Mutations at the interface of a nanobody and a PqqD family protein

The starting design was a 123-residue nanobody seated against the strands and adjoining loops of a PqqD family protein from Pseudomonadota. Every structure and outcome here was computed, not measured in an experiment.

Target: MNLTDRVAIPAQVMARQVGKETVILDLASGTYFGLDPVGARIWILLSEGKTVGEICRTMLDEYEVEPAPLEKDVLSLLQTLERQGLVKIEAA

Starting design: EVQLVESGGGLVKPGGSLRLSCAASGFTVSEAIMAWFRQAPGKEREFVSAIEPDDAIMYARSVKGRFTISRDNAKNSLYLQMNSLRAEDTAVYYCAAGIFTQSGGEIFLSIYWGQGTLVTVSS

Predicted complex (target, then binder):
């Protein structure tokens, strides 16, 4: 997975606030995944069509974190969502 | 016990209209994600429309502008108004409910399905 990759969201996948978490779900499959506020921000940036690298840059501007741990966390989340079928990762 | 009972299906000519109903019991429709799916013979079940507790509405591209989803909280029911029907709309239509609960700090999604109502669009 490269920072220039883009992420597609399947048309039936939706996001909903449940308590303090944002839940990403596919009603057809019954698959869902909970996101904390940081994960929810990443999801919003995905929905805006940003590349993986653009997401990381935006998050670094908004949060007081080190670049390498942030990039690792973003990539790990996207890989997890892809395994769940909630996103599709597309090479640039 | 959660139950969803669809009705309103039938035979209609192309260009016609039908209104599907889904009577819900065992939960409050205004607190759930309510949806319509359909399954044509030999095909996978596909998304048609959904309405969320905050009244956000989604439509599949193939039905947008022709179908209208609505909810009647007093009757605890979900509706699908189908206009300008086409042969490709022929399917069994299913009401579905997505209900989130929390227990021990964990979030659970339960999905419930009705038995379906057949819509046939034919000359």
């Amino acid at each position: 997975m490269n920072l220039t990759d883009r992420v597609a969201i399947p048309a039936q996948v939706m996001a909903r606030q449940v308590g303090k978490e944002t839940v990403i779900l596919d009603l057809a499959s019954g698959t869902y995944f909970g996101l904390d506020p940081v994960g929810a921000r990443i999801w919003i940036l995905l929905s805006e069509g940003k590349t993986v690298g653009e997401i990381c840059r935006t998050m670094l501007d908004e949060y007081e974190v080190e670049p390498a741990p942030l990039e690792k966390d973003v990539l790990s989340l996207l890989q997890t969502l892809e395994r769940q079928g909630l996103v599709k990762i597309e090479a640039a | 016990e959660v139950q969803l009972v669809e009705s309103g299906g039938g035979l209609v000519k192309p260009g016609g209209s039908l209104r599907l109903s889904c009577a819900a019991s065992g939960f409050t429709v205004s607190e759930a994600i309510m949806a319509w799916f359909r399954q044509a013979p030999g095909k996978e079940r596909e998304f048609v429309s959904a309405i969320e507790p905050d009244d956000a509405i989604m439509y599949a591209r193939s039905v947008k502008g022709r179908f209208t989803i609505s909810r009647d909280n007093a009757k605890n029911s979900l509706y699908l108004q189908m206009n300008s029907l086409r042969a490709e709309d022929t399917a069994v239509y299913y009401c579905a409910a997505g209900i989130f609960t929390q227990s021990g700090g964990e979030i659970f999604l339960s999905i419930y399905w009705g038995q379906g109502t057949l819509v046939t669009v034919s000359s």

Numbering is sequential along each chain and follows no antibody scheme. From CDR3, binder Phe100, Ile107 and Leu109 covered a hydrophobic patch of target Val18, Val23, Leu25 and Tyr32. Binder Ile33, Pro53 and Met58 gathered around target Met14 and Arg16, while framework Phe37 and Phe47 met the target's loops.

The first mutant combined Glu52Asn and Met58Asn in CDR2, and predicted affinity increased. Binder Glu52 had only grazed the target, whereas Asn52 lay against target Met14 and hydrogen-bonded to the Ala15 backbone. Binder Asn58 kept methionine's contact with Met14 and added hydrogen bonds to the backbone of target Ala11 and Val13. Short amides probably suited this exposed backbone, though neither mutation was tested alone. Both entered the working design.

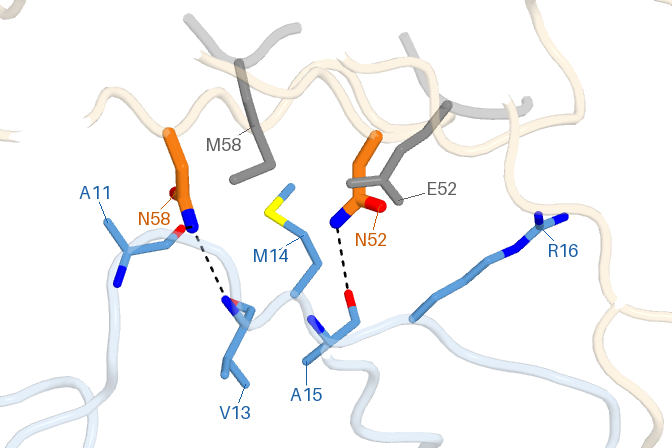
Glu52Asn and Met58Asn, with old side chains gray, new ones orange, and target Ala11, Val13, Met14, Ala15 and Arg16 blue. Each close-up shows one of several predicted models, with close polar atoms joined by dashes; the discussion ignores those that don't recur across predictions.

With Gln102Leu in CDR3, the modelled interface improved. Glutamine had brushed target Val18 and Gly19, and leucine only brushed Gly19, so the contacts did not explain the gain. The mutation was carried forward.

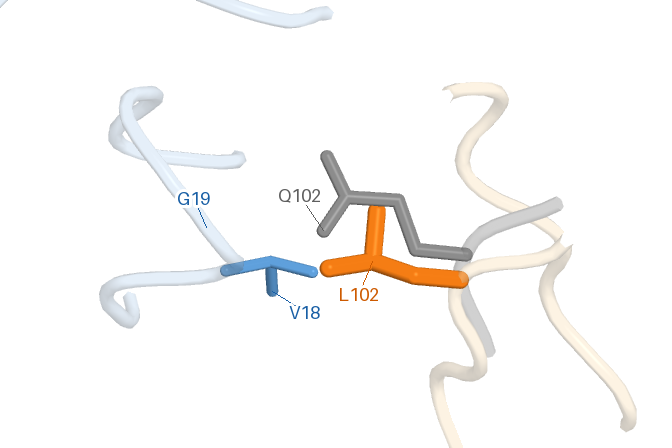
Gln102Leu beside target Val18 and Gly19.

Glu31Tyr with Asn58Tyr underperformed the working design in silico. Binder position 31, in CDR1, lost its backbone hydrogen bond to target Arg16. Tyr58 stayed on target Met14 but bonded to the backbone of Ala15 instead of Ala11 and Val13, and binder Asn52 lost its Met14 contact. The larger ring may have disturbed CDR2, although either mutation could have been responsible.

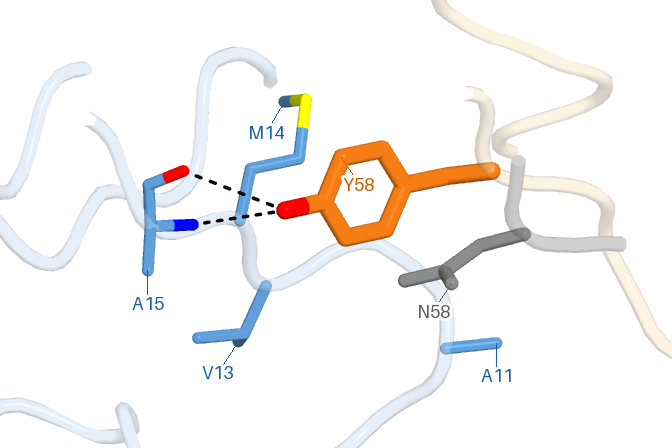
Asn58Tyr with target Ala11, Val13, Met14 and Ala15.

Ala50Glu in CDR2 was expected to reduce affinity. Alanine had rested on target Met14, and glutamate reached Gln12 as well, but among other shifts binder Ile33 lost target Met14 and binder Ile107 lost target Val23. A longer, charged side chain probably fitted poorly beside the nonpolar methionine.

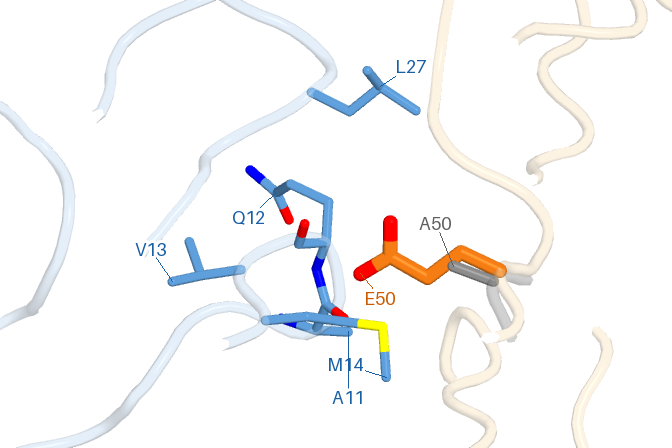
Ala50Glu near target Gln12, Met14 and Leu27.

Leu102Val plus Leu109Ile left predicted affinity about the same, and neither was kept. Binder position 102 remained peripheral. Ile109 retained target Leu25 and Tyr32 but lost leucine's contact with Gly30, while binder Phe100 slipped off Tyr32. The patch apparently tolerated this modest change in aliphatic shape.

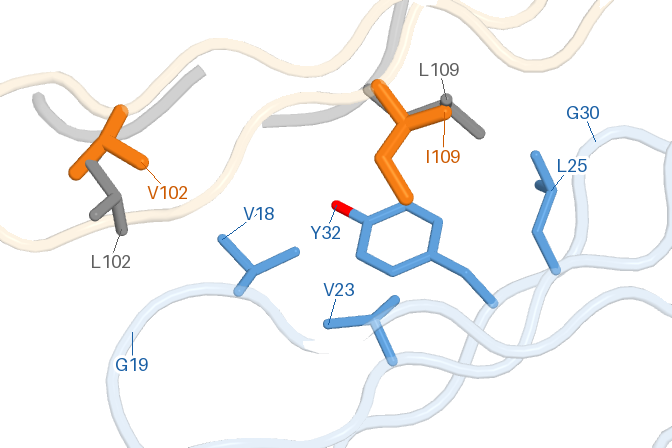
Leu102Val and Leu109Ile with target Val18, Gly19, Leu25, Gly30 and Tyr32.

Ala32Asp in CDR1 made no appreciable difference in silico. Aspartate formed a salt bridge with target Arg16, which alanine had scarcely reached. The cost of stripping water from both charges may have offset their attraction. Alanine stayed.

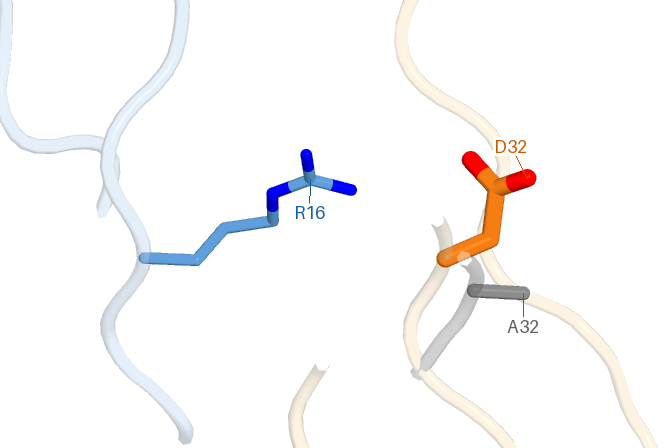
Ala32Asp beside target Arg16.

Predicted affinity held steady with Glu31Asp, which was not adopted. The hydrogen bond to target Arg16 survived, as is reasonable for a bond made by the binder's backbone, and binder Ile33 picked up target Leu25 without evident benefit.

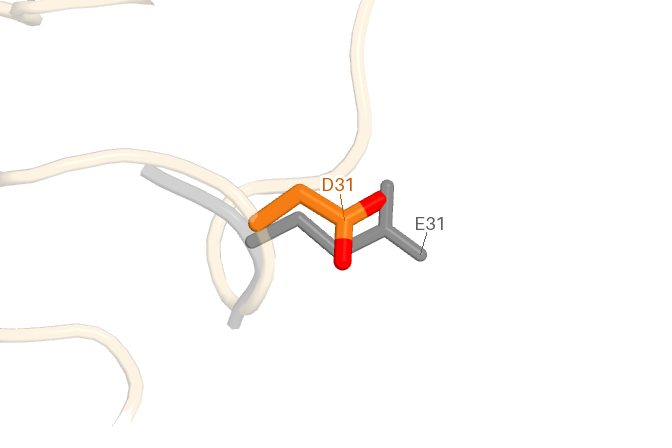
Glu31Asp, with no target residue close enough to draw.

When Asn52Tyr was paired with Leu109Trp, the modelled interface deteriorated sharply. Binder Asn52 had engaged target Met14 and the Ala15 backbone, and binder Leu109 had covered target Leu25, Gly30 and Tyr32. The mutant could not be placed reliably, so its contacts were unknown. Crowding by either large ring was a plausible cause.

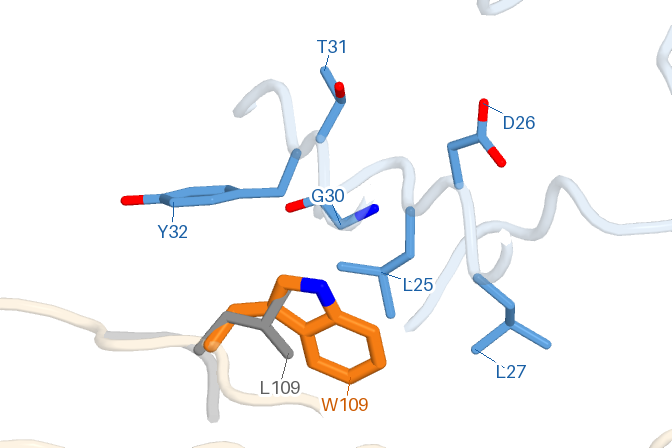
Leu109Trp with target Leu25, Leu27, Gly30 and Tyr32.

Tyr59Ile in CDR2 roughly matched the working design in silico and was set aside. Both side chains only skimmed target Ala11, suggesting that little depended on this position.

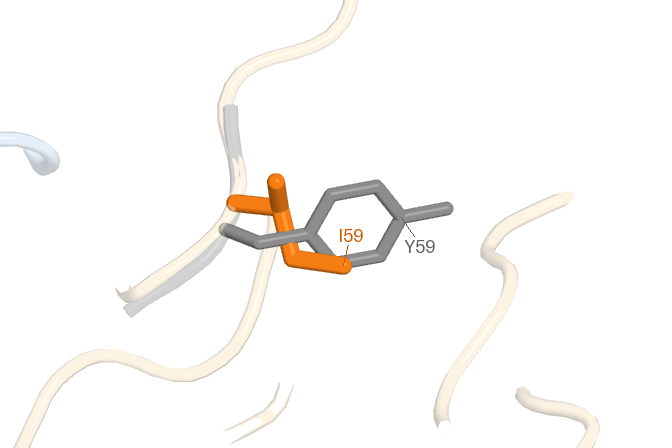
Tyr59Ile, with no target residue within drawing distance.

Phe100Tyr together with Phe108Leu decreased predicted affinity. Binder Tyr100 still lay across target Arg16, Val18, Val23 and Leu25 but lost Tyr32, and binder position 108 gave up its own faint contact with that tyrosine. A hydroxyl may have been unwelcome on this greasy surface, but the two effects were not separated.

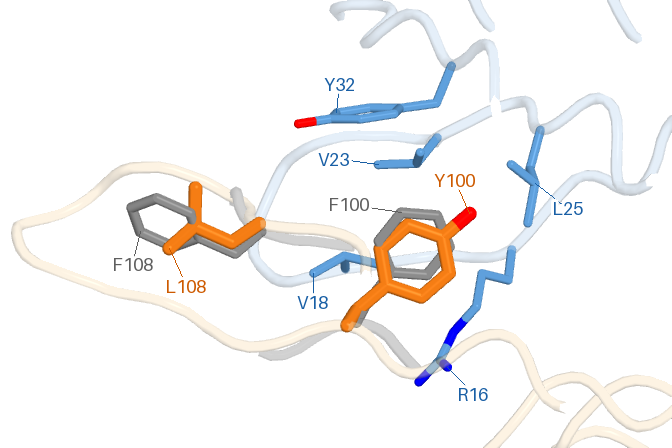
Phe100Tyr and Phe108Leu with target Arg16, Val18, Val23, Leu25 and Tyr32.

Ile33Met with Ile107Gln was expected to leave affinity essentially unchanged. Binder Met33 kept target Met14 and Leu27 while exchanging Arg16 for Leu25. Binder Gln107 lost target Glu21 and Val23 but retained Val18 and its backbone hydrogen bond to Tyr32. Binder Ala50 also lost target Met14, and binder Asn58 its bond to target Val13. The contacts did not explain why these losses cost so little. Both isoleucines stayed.

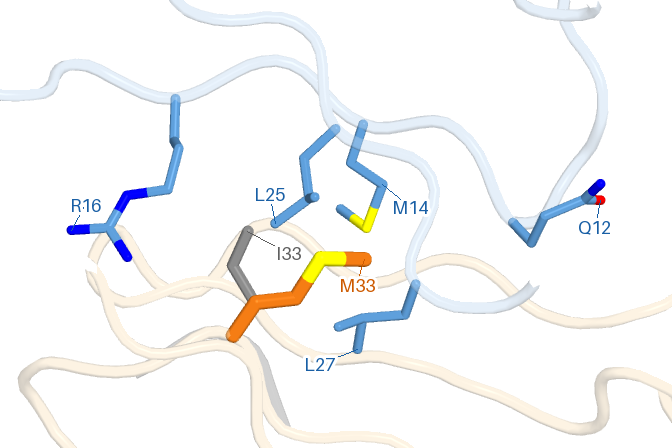
Ile33Met among target Met14, Arg16, Leu25 and Leu27.

The mutant carrying Glu31Arg and Leu102Arg underperformed in silico. Binder Arg31 preserved the backbone bond to target Arg16, and Arg102, where leucine had made little contact, gained a salt bridge to target Glu21 and a hydrogen bond to the Val18 backbone. Repulsion near Arg16, or the cost of desolvating and ordering an arginine, may have outweighed these additions.

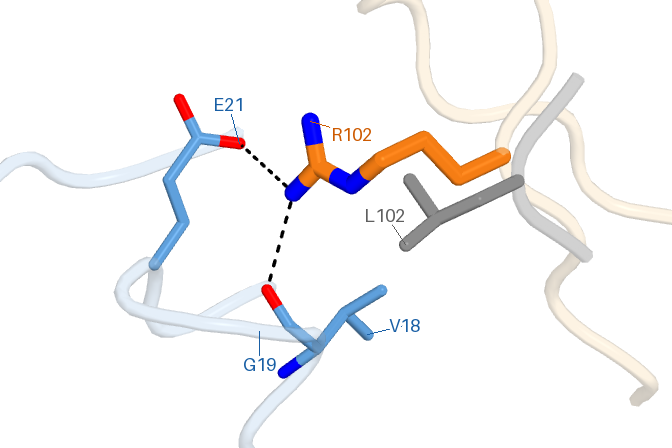
Leu102Arg with target Val18, Gly19 and Glu21.

Gly98Tyr in CDR3 was expected to enhance affinity. Glycine had hardly reached target Leu27, whereas tyrosine lay against Leu25 and Leu27 and hydrogen-bonded to the Leu27 backbone. Binder Phe47 also gained that leucine, although binder Ala50 lost target Met14. The ring probably filled vacant space over the leucines while finding a polar partner. Tyr98 joined the working design.

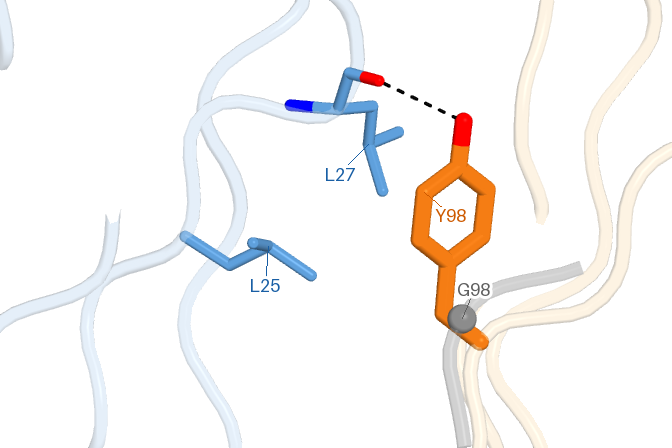
Gly98Tyr beside target Leu25 and Leu27.

With Tyr98Thr and Ile107His, predicted affinity decreased steeply. Binder Thr98 still touched target Leu25 and Leu27 but lacked the hydrogen bond, and binder Phe47 lost Leu27. Binder His107 hydrogen-bonded to target Glu21 and leaned on Tyr32, giving up Val18, Val23 and the backbone bond to Tyr32. Losing nonpolar cover and hydrogen bonds at both sites may have accounted for the size of the drop.

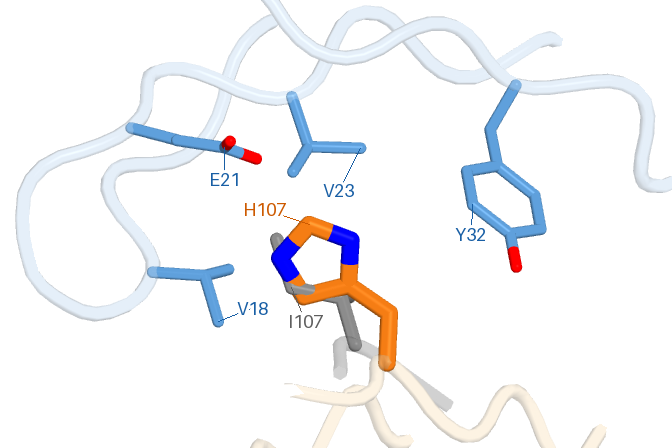
Ile107His with target Val18, Glu21, Val23 and Tyr32.

Pro53Gln plus Asn58Met made the modelled interface deteriorate. Binder Gln53 rested on target Arg16 as proline had. Binder Met58 touched target Ala11 and Met14 but could not make asparagine's hydrogen bonds to the backbone, and binder Leu109 lost target Leu25. The missing bonds were a likely contributor, though not an isolated one.

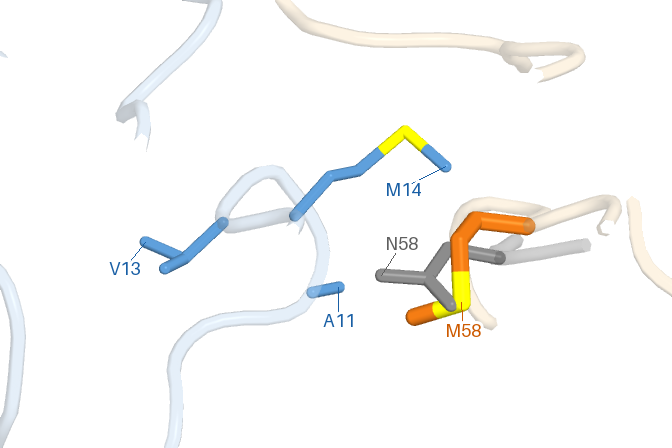
Asn58Met with target Ala11, Val13 and Met14.

Asp55Gly in CDR2 was neutral in silico and was not retained. Neither residue made lasting contact with the target.

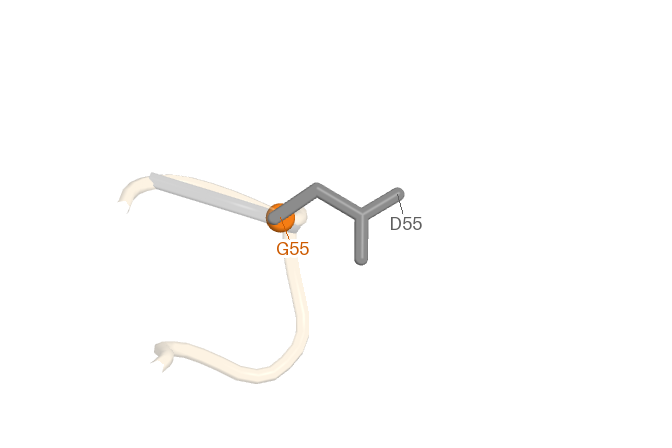
Asp55Gly, with no target residue near enough to show.

After Pro53Ala, predicted affinity was about the same. Alanine kept only a trace of proline's contact with target Arg16, suggesting that this contact contributed little. Proline stayed.

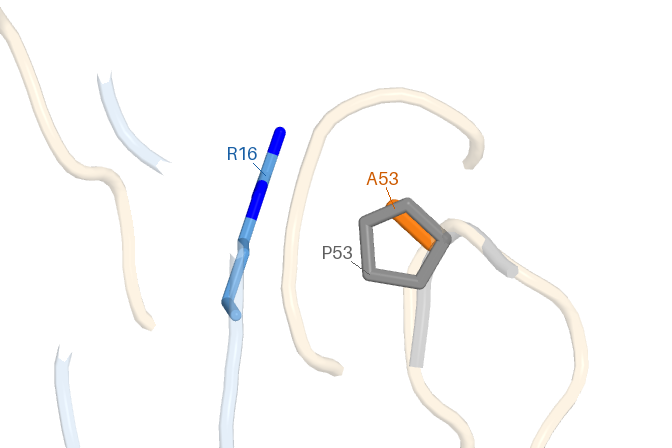
Pro53Ala beside target Arg16.

The best design overall carried Glu52Asn, Met58Asn, Gly98Tyr and Gln102Leu. It far outperformed the start in silico, and its interface was predicted with confidence.

Final design: EVQLVESGGGLVKPGGSLRLSCAASGFTVSEAIMAWFRQAPGKEREFVSAINPDDAINYARSVKGRFTISRDNAKNSLYLQMNSLRAEDTAVYYCAAYIFTLSGGEIFLSIYWGQGTLVTVSS

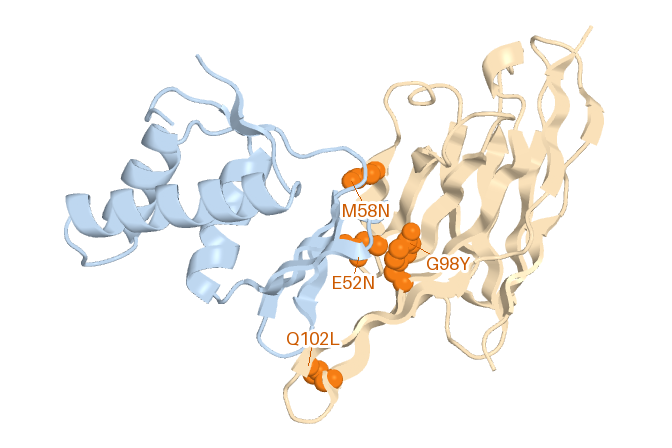
The final complex, with the target pale blue, the binder pale orange and side chains that differ from the start as orange spheres.

Against this target, the predictions favored hydrophobic cover combined with hydrogen bonds to exposed backbone. In CDR2, that meant the short amides of Asn52 and Asn58, supported as a pair, around target Met14 and the backbone of Ala11, Val13 and Ala15. In CDR3, it meant tyrosine at 98 over target Leu25 and Leu27, with nonpolar Phe100, Ile107 and Leu109 across the patch of target Val18, Val23, Leu25 and Tyr32. Binder Ile33, Phe37 and Phe47 completed the cover around target Leu27. Leucine was favored over glutamine at binder position 102 for no clear structural reason, while 32, 53, 55 and 59 tolerated the single mutations tried.

The predictions disfavored glutamate at binder position 50. On the less certain evidence of paired mutations, they also argued against bulky aromatics at 52, 58 and 109, arginines at 31 and 102, tyrosine at 100 with leucine at 108, and threonine at 98 with histidine at 107. Mutants that added a salt bridge to target Arg16 or Glu21 brought no predicted gain.